The target is the Gnk2-homologous domain of cysteine-rich receptor-like protein kinase 22 from Arabidopsis thaliana.

Target sequence: QTCIENRKYFTPNGTYDSNRRLILSSLPNNTASQDGFYYGSIGEEQDRVYALGMCIPRSTPSDCFNCIKGAAGWLIQDCVNQTDAYYWALDPTLCLVRYSNISF

Starting minibinder: MSEALRKLLAKAESLSDESASPEAKSFLKDLARNPRIPTEERFFAAMLLAIFGDEEDVEEILEIFKELKDEED

The predicted pose of the binder on its target:
Amino acid sequence: QTCIENRKYFTPNGTYDSNRRLILSSLPNNTASQDGFYYGSIGEEQDRVYALGMCIPRSTPSDCFNCIKGAAGWLIQDCVNQTDAYYWALDPTLCLVRYSNISF
Amino acid sequence: MSEALRKLLAKAESLSDESASPEAKSFLKDLARNPRIPTEERFFAAMLLAIFGDEEDVEEILEIFKELKDEED
Repeated sequence: QTCIENRKYFTPNGTYDSNRRLILSSLPNNTASQDGFYYGSIGEEQDRVYALGMCIPRSTPSDCFNCIKGAAGWLIQDCVNQTDAYYWALDPTLCLVRYSNISF
Repeated sequence: MSEALRKLLAKAESLSDESASPEAKSFLKDLARNPRIPTEERFFAAMLLAIFGDEEDVEEILEIFKELKDEED
């Protein structure tokens, strides 16, 4: 996992952080329900958060949900103010979560 | 995870503050679309594209994902 350091930082508990937490909390359902691939955004201008969830195609919806949920939780815990970060996990399946303030 | 992918991951992480070079992205796309390598390694290449690519790459990453999903079926 990596919190990308050479980018802008957000104010913890500010609007970007709220949007980040909101889109990451919805990502497990959104990724699992969309065949293991989801890209979307919420917010506007400097508070807009883009997020991606990917699960290896052999994943069941339940494994994908749990993998994305865990990865998003690690990002919230480890990346306290970075506007761009990613985490990939191997348990229970292979998955990736990324969020960014820049469309990617 | 194969040693080849671990070497690729280590190189990609050394560039984590910048976008991957066009050559590195082309290599990752070739890996992700190569049906002769295991699906796990192909998916990992697609994940690296999602980490180090830019807005132009998202549509191609989706195409690669659909190819992997079709082959799993």

All structures and effects on binding here are computational predictions, not measurements.

## Variant 1

The binder takes L to Q at position 9, D to E at 17, F to V at 43 and L to F at 62. Its L9 touches target W88, D17 hydrogen-bonds to target N6, F43 covers target M54–P57 and L94, and L62 meets target F37. Is this variant predicted to be stickier?

Result: No, far less sticky, with no reliable bound arrangement. Valine may be too small for the patch under binder F43, though any of the mutations could contribute. The starting design remains the current lead.

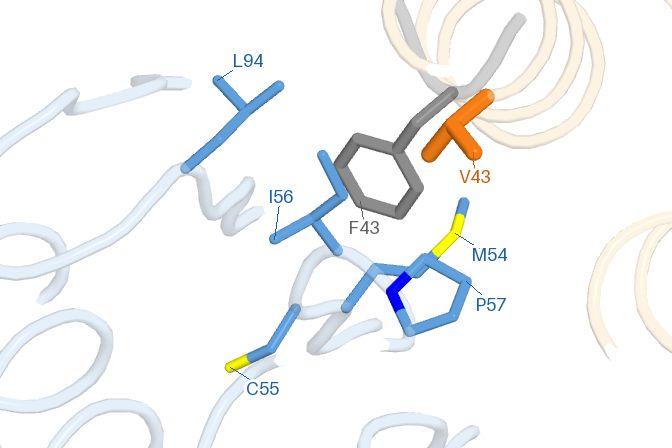
F to V at position 43, with the old side chain gray, the new one orange, and target M54–P57 and L94 blue. Dashes in these pictures mark polar contacts in a single prediction; the text goes by what most predictions agree on, which may be fewer bonds.

## Variant 2

Binder F43 covers target M54–P57, F65 lies against target D35–F37 and P57, and I51 touches target Y86 and L96. The binder's A50 and I51 backbones hydrogen-bond to target R98. Would F to Y at position 43, A to L at 50, I to F at 51 and F to L at 65 give a firmer hold?

Result: No, the predicted hold is far weaker, and the binder's placement is uncertain. Enlarging three side chains on helix 3 may crowd the interface.

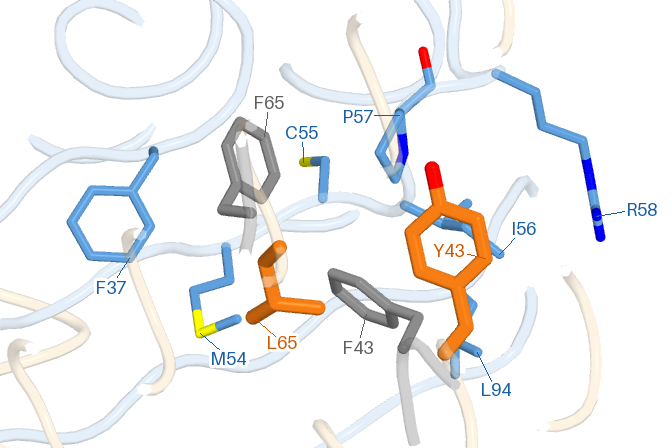
F to Y at position 43 and F to L at 65, overlaid on the earlier pose near target F37, M54 and P57.

## Variant 3

Binder F43, M47 and I51 together cover a largely nonpolar surface including target M54, Y86, W88, L94 and L96. Do F to R at position 43, M to R at 47 and I to D at 51 make a gain-of-binding variant?

Result: No, a large loss is predicted, and no convincing complex emerges. Burying charges here probably costs too much lost hydration.

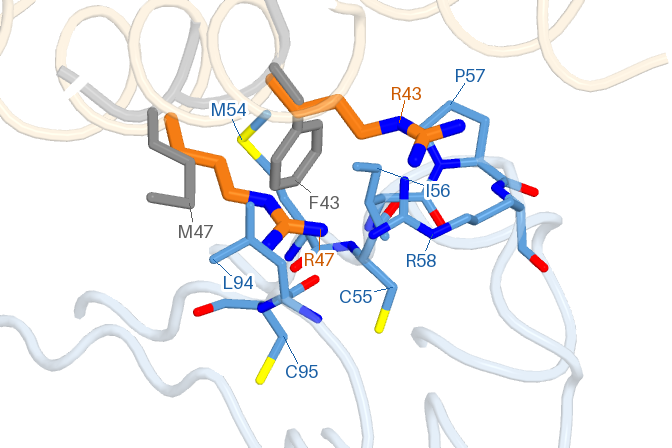
M to R at position 47 and F to R at 43, overlaid on the earlier pose near target M54–R58 and L94.

## Variant 4

On binder helix 4, I61 touches target F37 and M54, while F65 touches target D35–F37 and P57. With I to Y at position 61 and F to I at 65, is binding predicted to strengthen?

Result: No, it appears far weaker, with no dependable pose. Tyrosine may crowd position 61, and isoleucine may poorly replace the flat ring at 65.

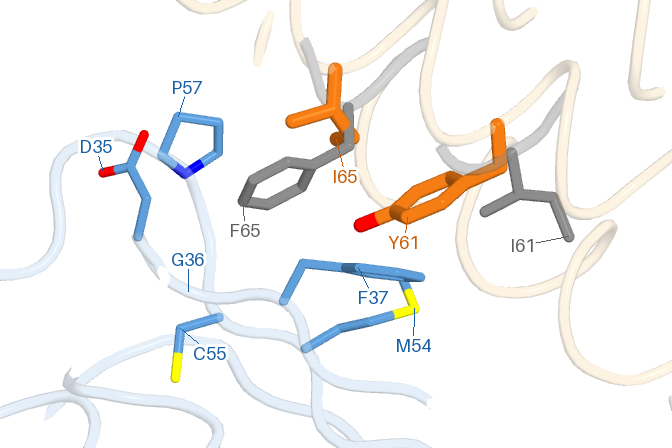
F to I at position 65 and I to Y at 61, beside target F37, M54 and P57.

## Variant 5

Binder E13 grazes target Y86, F44 touches target W88, and M47 touches target W88, L94 and L96. Are E to W at position 13, F to Y at 44 and M to I at 47 favourable for binding?

Result: No, they are predicted to be unfavourable. Binder W13 finds no steady partner, Y44 adds target L94, and I47 keeps methionine's partners. Target M54 trades contact with binder I61 for F65. These contacts do not clearly explain the decline.

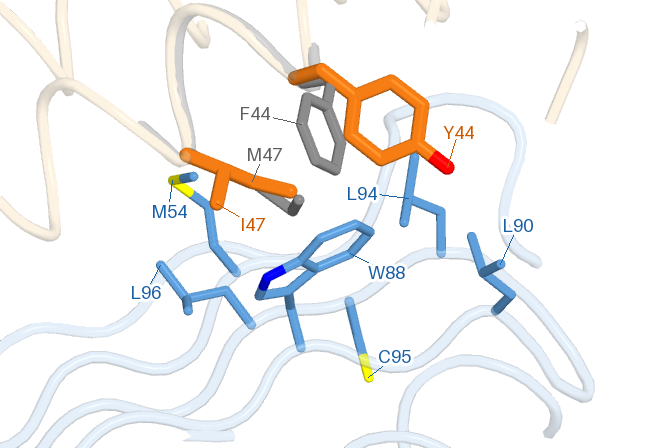
M to I at position 47 and F to Y at 44, beside target W88, L94 and L96.

## Variant 6

Binder L9 and M47 both contact target W88, while F65 and E72 both contact target P57. Do L to M at position 9, M to F at 47, F to I at 65 and E to L at 72 improve complementarity?

Result: No, computed binding worsens greatly, leaving no trustworthy pose. A rigid ring at 47 or the missing ring at 65 could be responsible.

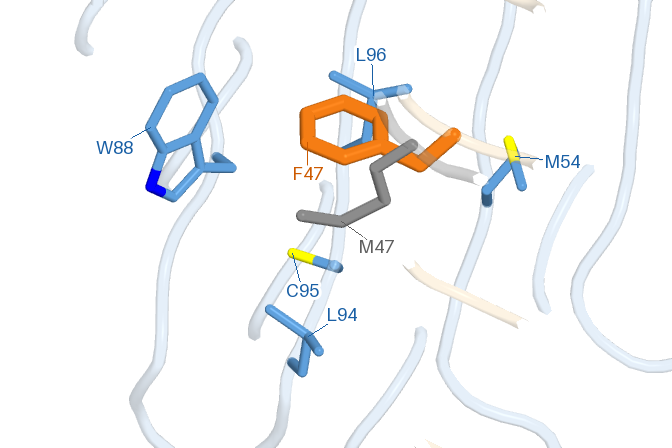
M to F at position 47, beside target W88, L94 and L96.

## Variant 7

Binder D17 hydrogen-bonds to target N6, A46 skims target M54, and D54 skims target F104. Do D to E at position 17, A to K at 46 and D to N at 54 make the binder stickier?

Result: No, it is predicted to be far less sticky and cannot be placed reliably. A long, charged lysine may not fit where alanine sits near target M54.

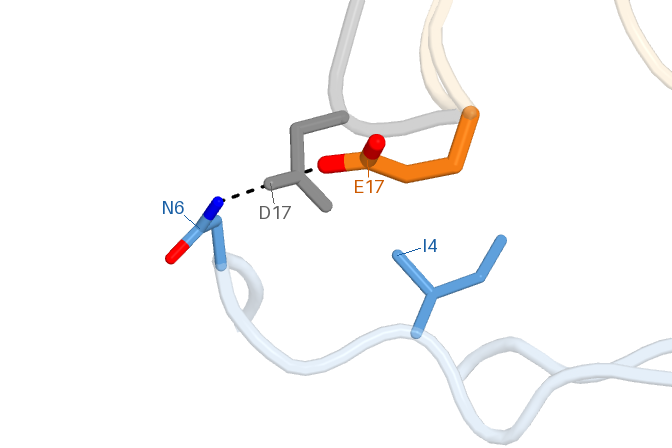
D to E at position 17, beside target I4 and N6.

## Variant 8

Binder L9 and F44 both rest against target W88. Would L to Y at position 9 and F to M at 44 tighten the hold?

Result: No, the modelled hold is about as firm as before. Both new residues touch target W88, and M44 also reaches target L94, suggesting that this edge tolerates different bulky groups. Neither mutation is kept.

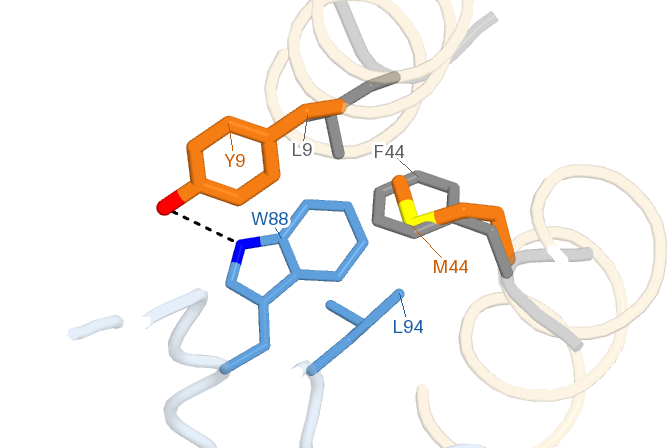
L to Y at position 9 and F to M at 44 near target W88 and L94, with the old binder overlaid on the new pose.

## Variant 9

Binder G53, in a loop, brushes target R98, while F65 lies against target D35–F37 and P57. Should G to A at position 53 with F to Y at 65 count as a gain of binding?

Result: Yes, a gain is predicted, and this becomes the current lead. Binder Y65 still touches target G36, F37 and P57, and hydrogen-bonds to the target backbone at D35, G36 and C55. Binder A53 touches target F104, and its backbone bonds to target R98. Backbone bonds also join binder E55 and V58 to target S103 and F104, respectively. The added hydroxyl and a steadier loop may both help.

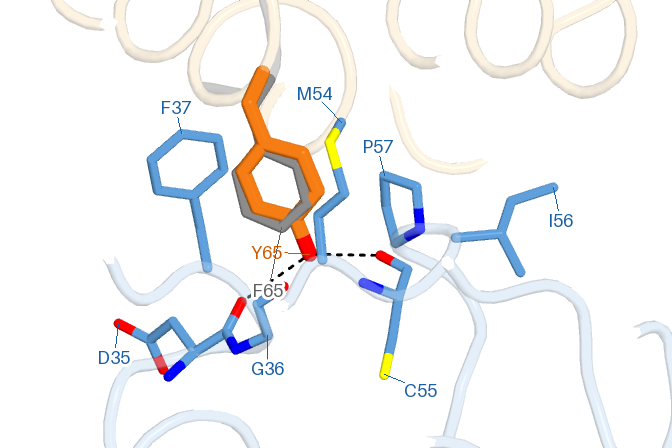
F to Y at position 65, beside target D35–F37, C55 and P57.

## Variant 10

Binder F43 covers target M54–P57, A53 meets target R98 and F104, and Y65 bonds to the target backbone. With F to Y at position 43, A to M at 53 and Y to A at 65, is stronger binding predicted?

Result: No, it appears far weaker, without a credible pose. Alanine at 65 lacks both ring and hydroxyl, a likely cost, though the other mutations may also hurt.

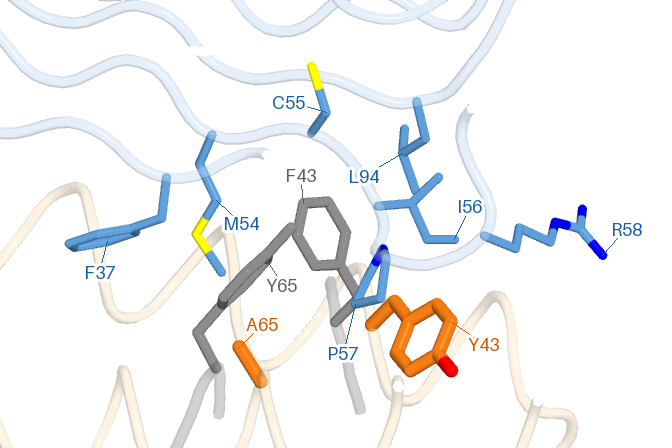
F to Y at position 43 and Y to A at 65, beside target F37, M54 and P57.

## Variant 11

In the current lead, D17 and T39 have no steady target contact, and L62 touches target F37. Are D to G at position 17, T to I at 39 and L to K at 62 favourable?

Result: Yes, predicted binding improves, and all three carry forward. Binder K62 keeps target F37, G17 grazes target I4 and R7, and I39 grazes target R58. Elsewhere, binder E40 gains target R58, M47 gains target M54, and K69 bonds to the backbone of target P57, while V58 loses its bond to target F104. The benefit may be indirect, since the mutated residues add little contact.

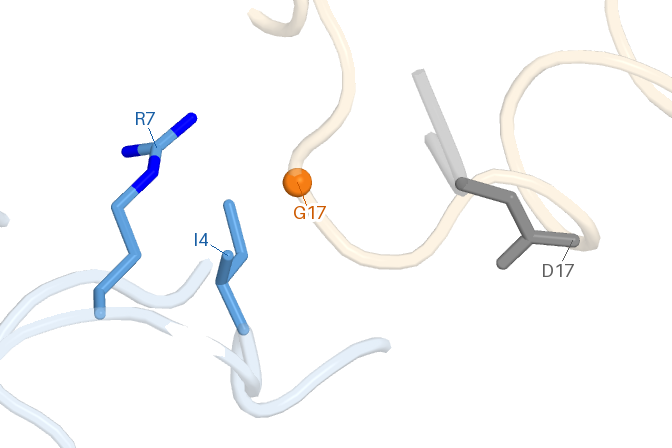
D to G at position 17 near target I4 and R7, with the old binder overlaid on the new pose.

## Variant 12

Binder F43 covers target M54–P57, I51 touches target Y86 and L96, and E55 shares a backbone bond with target S103. Do F to L at position 43, I to Y at 51 and E to H at 55 improve the fit?

Result: No, predicted binding worsens sharply, and the bound arrangement is unclear. Leucine may underfill its site, or tyrosine overfill its own.

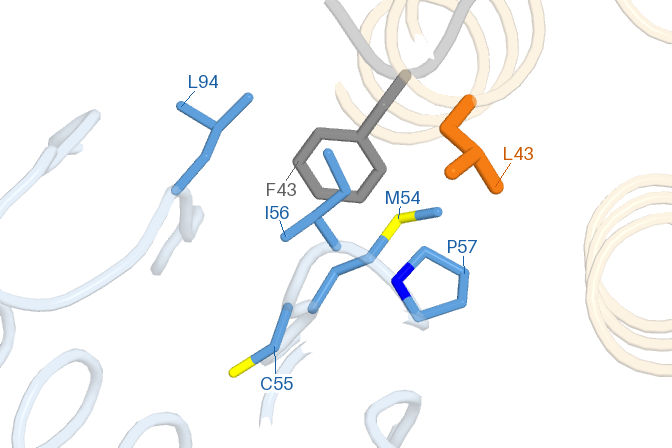
F to L at position 43, beside target M54–P57 and L94.

## Variant 13

Binder V58 touches target Y39 and F104, K69 meets target D35 and P57, D54 skims target S103 and F104, and D73 has no steady partner. Do D to E at position 54, V to I at 58, K to Y at 69 and D to N at 73 make a stickier binder?

Result: Yes, it is predicted to be stickier and becomes the current lead. Binder I58 adds target F37 and L52 and restores the backbone bond to target F104. Binder Y69 hydrogen-bonds to target D35 instead of P57, while E54 and N73 make only glancing contact. Fuller nonpolar packing and the new bond plausibly outweigh lost contacts with target I56 and M54.

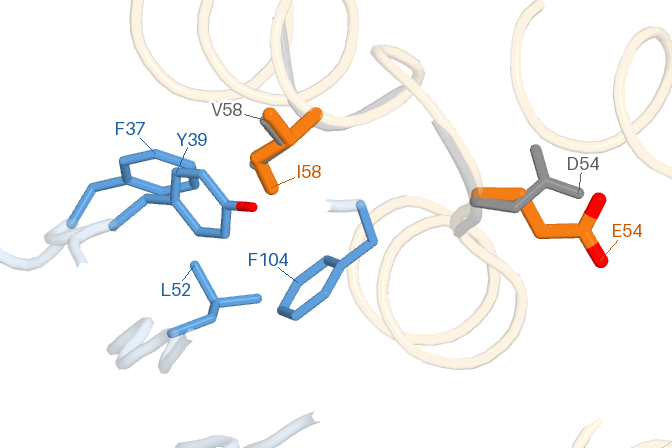
V to I at position 58 and D to E at 54, beside target F37, Y39, L52 and F104.

## Variant 14

Binder I51 touches target Y86 and L96, with a backbone bond to target R98. Binder F52, E56 and N73 graze target R98, F104 and P57, respectively. Would I to T at position 51, F to H at 52, E to K at 56 and N to R at 73 hold more firmly?

Result: No, the computed hold is weaker. Binder T51 adds target W88 but loses the R98 bond, H52 and K56 remain marginal, and R73 has no steady contact. Binder I61 also loses target F37. Smaller, polar threonine may suit this nonpolar patch less well.

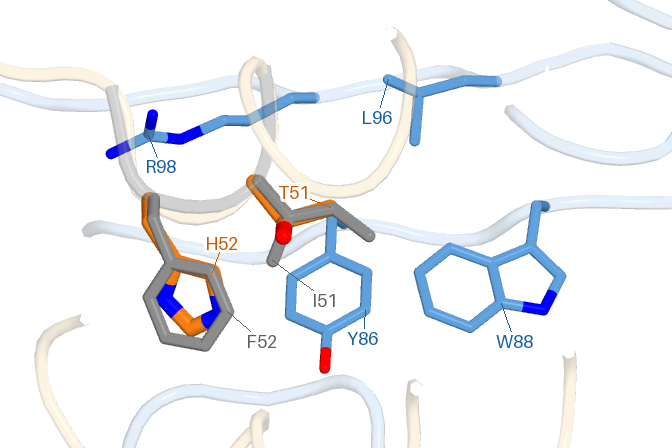
I to T at position 51 and F to H at 52, beside target Y86, W88, L96 and R98.

## Variant 15

Binder E71 has no steady target contact, and E72 touches target P57. Do E to D at position 71 and E to A at 72 gain binding?

Result: No, the predicted effect is neutral, and the current lead stays. Binder A72 only brushes target P57 and R58, and D71 stays unengaged, suggesting that this helix end contributes little.

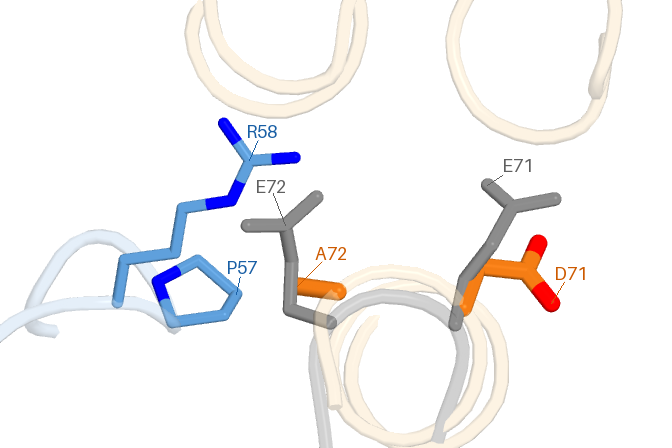
E to A at position 72 and E to D at 71, beside target P57 and R58.

## Variant 16

Binder E13 lightly touches target Q1, Y86 and W88, S16 skims target T2, I4 and N6, and L68 grazes target P57. With E to D at position 13, S to A at 16 and L to I at 68, is stronger binding predicted?

Result: No, it appears comparable, and the mutations are not kept. Binder D13 hydrogen-bonds to target Q1, T2 and Y86, A16 touches target T2 and Y86, and I68 touches target P57. Binder F44 loses target W88, which may offset these additions.

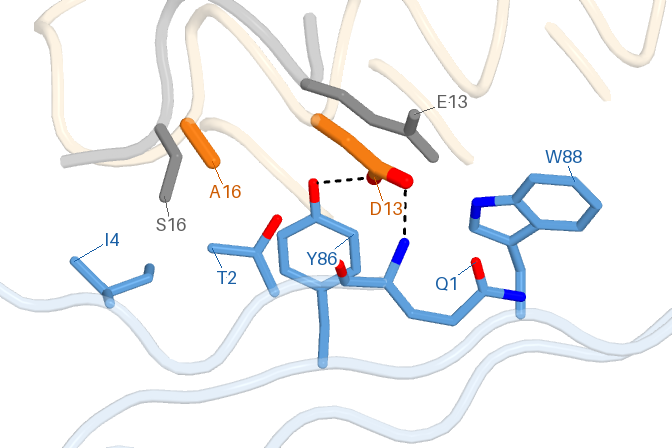
E to D at position 13 and S to A at 16, beside target Q1, T2 and Y86.

## What the predictions favour

The best design is variant 13, which also carries the mutations of variants 9 and 11 and is predicted to bind far better than the start.

Final sequence: MSEALRKLLAKAESLSGESASPEAKSFLKDLARNPRIPIEERFFAAMLLAIFAEEEDIEEIKEIYKELYDEEN

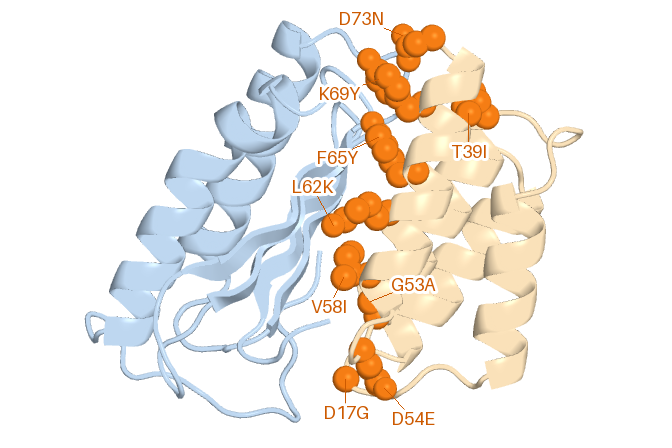
The final complex, with the target pale blue, the binder pale orange and side chains that differ from the start as orange spheres.

On binder helix 3, the predictions favour nonpolar F43, M47 and I51 against target M54–P57, Y86, W88, L94 and L96. In the following loop, they favour a small A53 and backbone bonds to target R98 and S103. On helix 4, they favour I58 among target F37, Y39, L52 and F104, with tyrosines at 65 and 69 that combine packing and hydrogen bonding near target D35 and P57.

Binder positions 9, 44, 71 and 72 appear more tolerant. The predictions argue against replacing F43, M47 or I51, putting charges on that nonpolar face, or removing the ring at 65. Because the mutations come in groups, each preference at a single position remains an inference.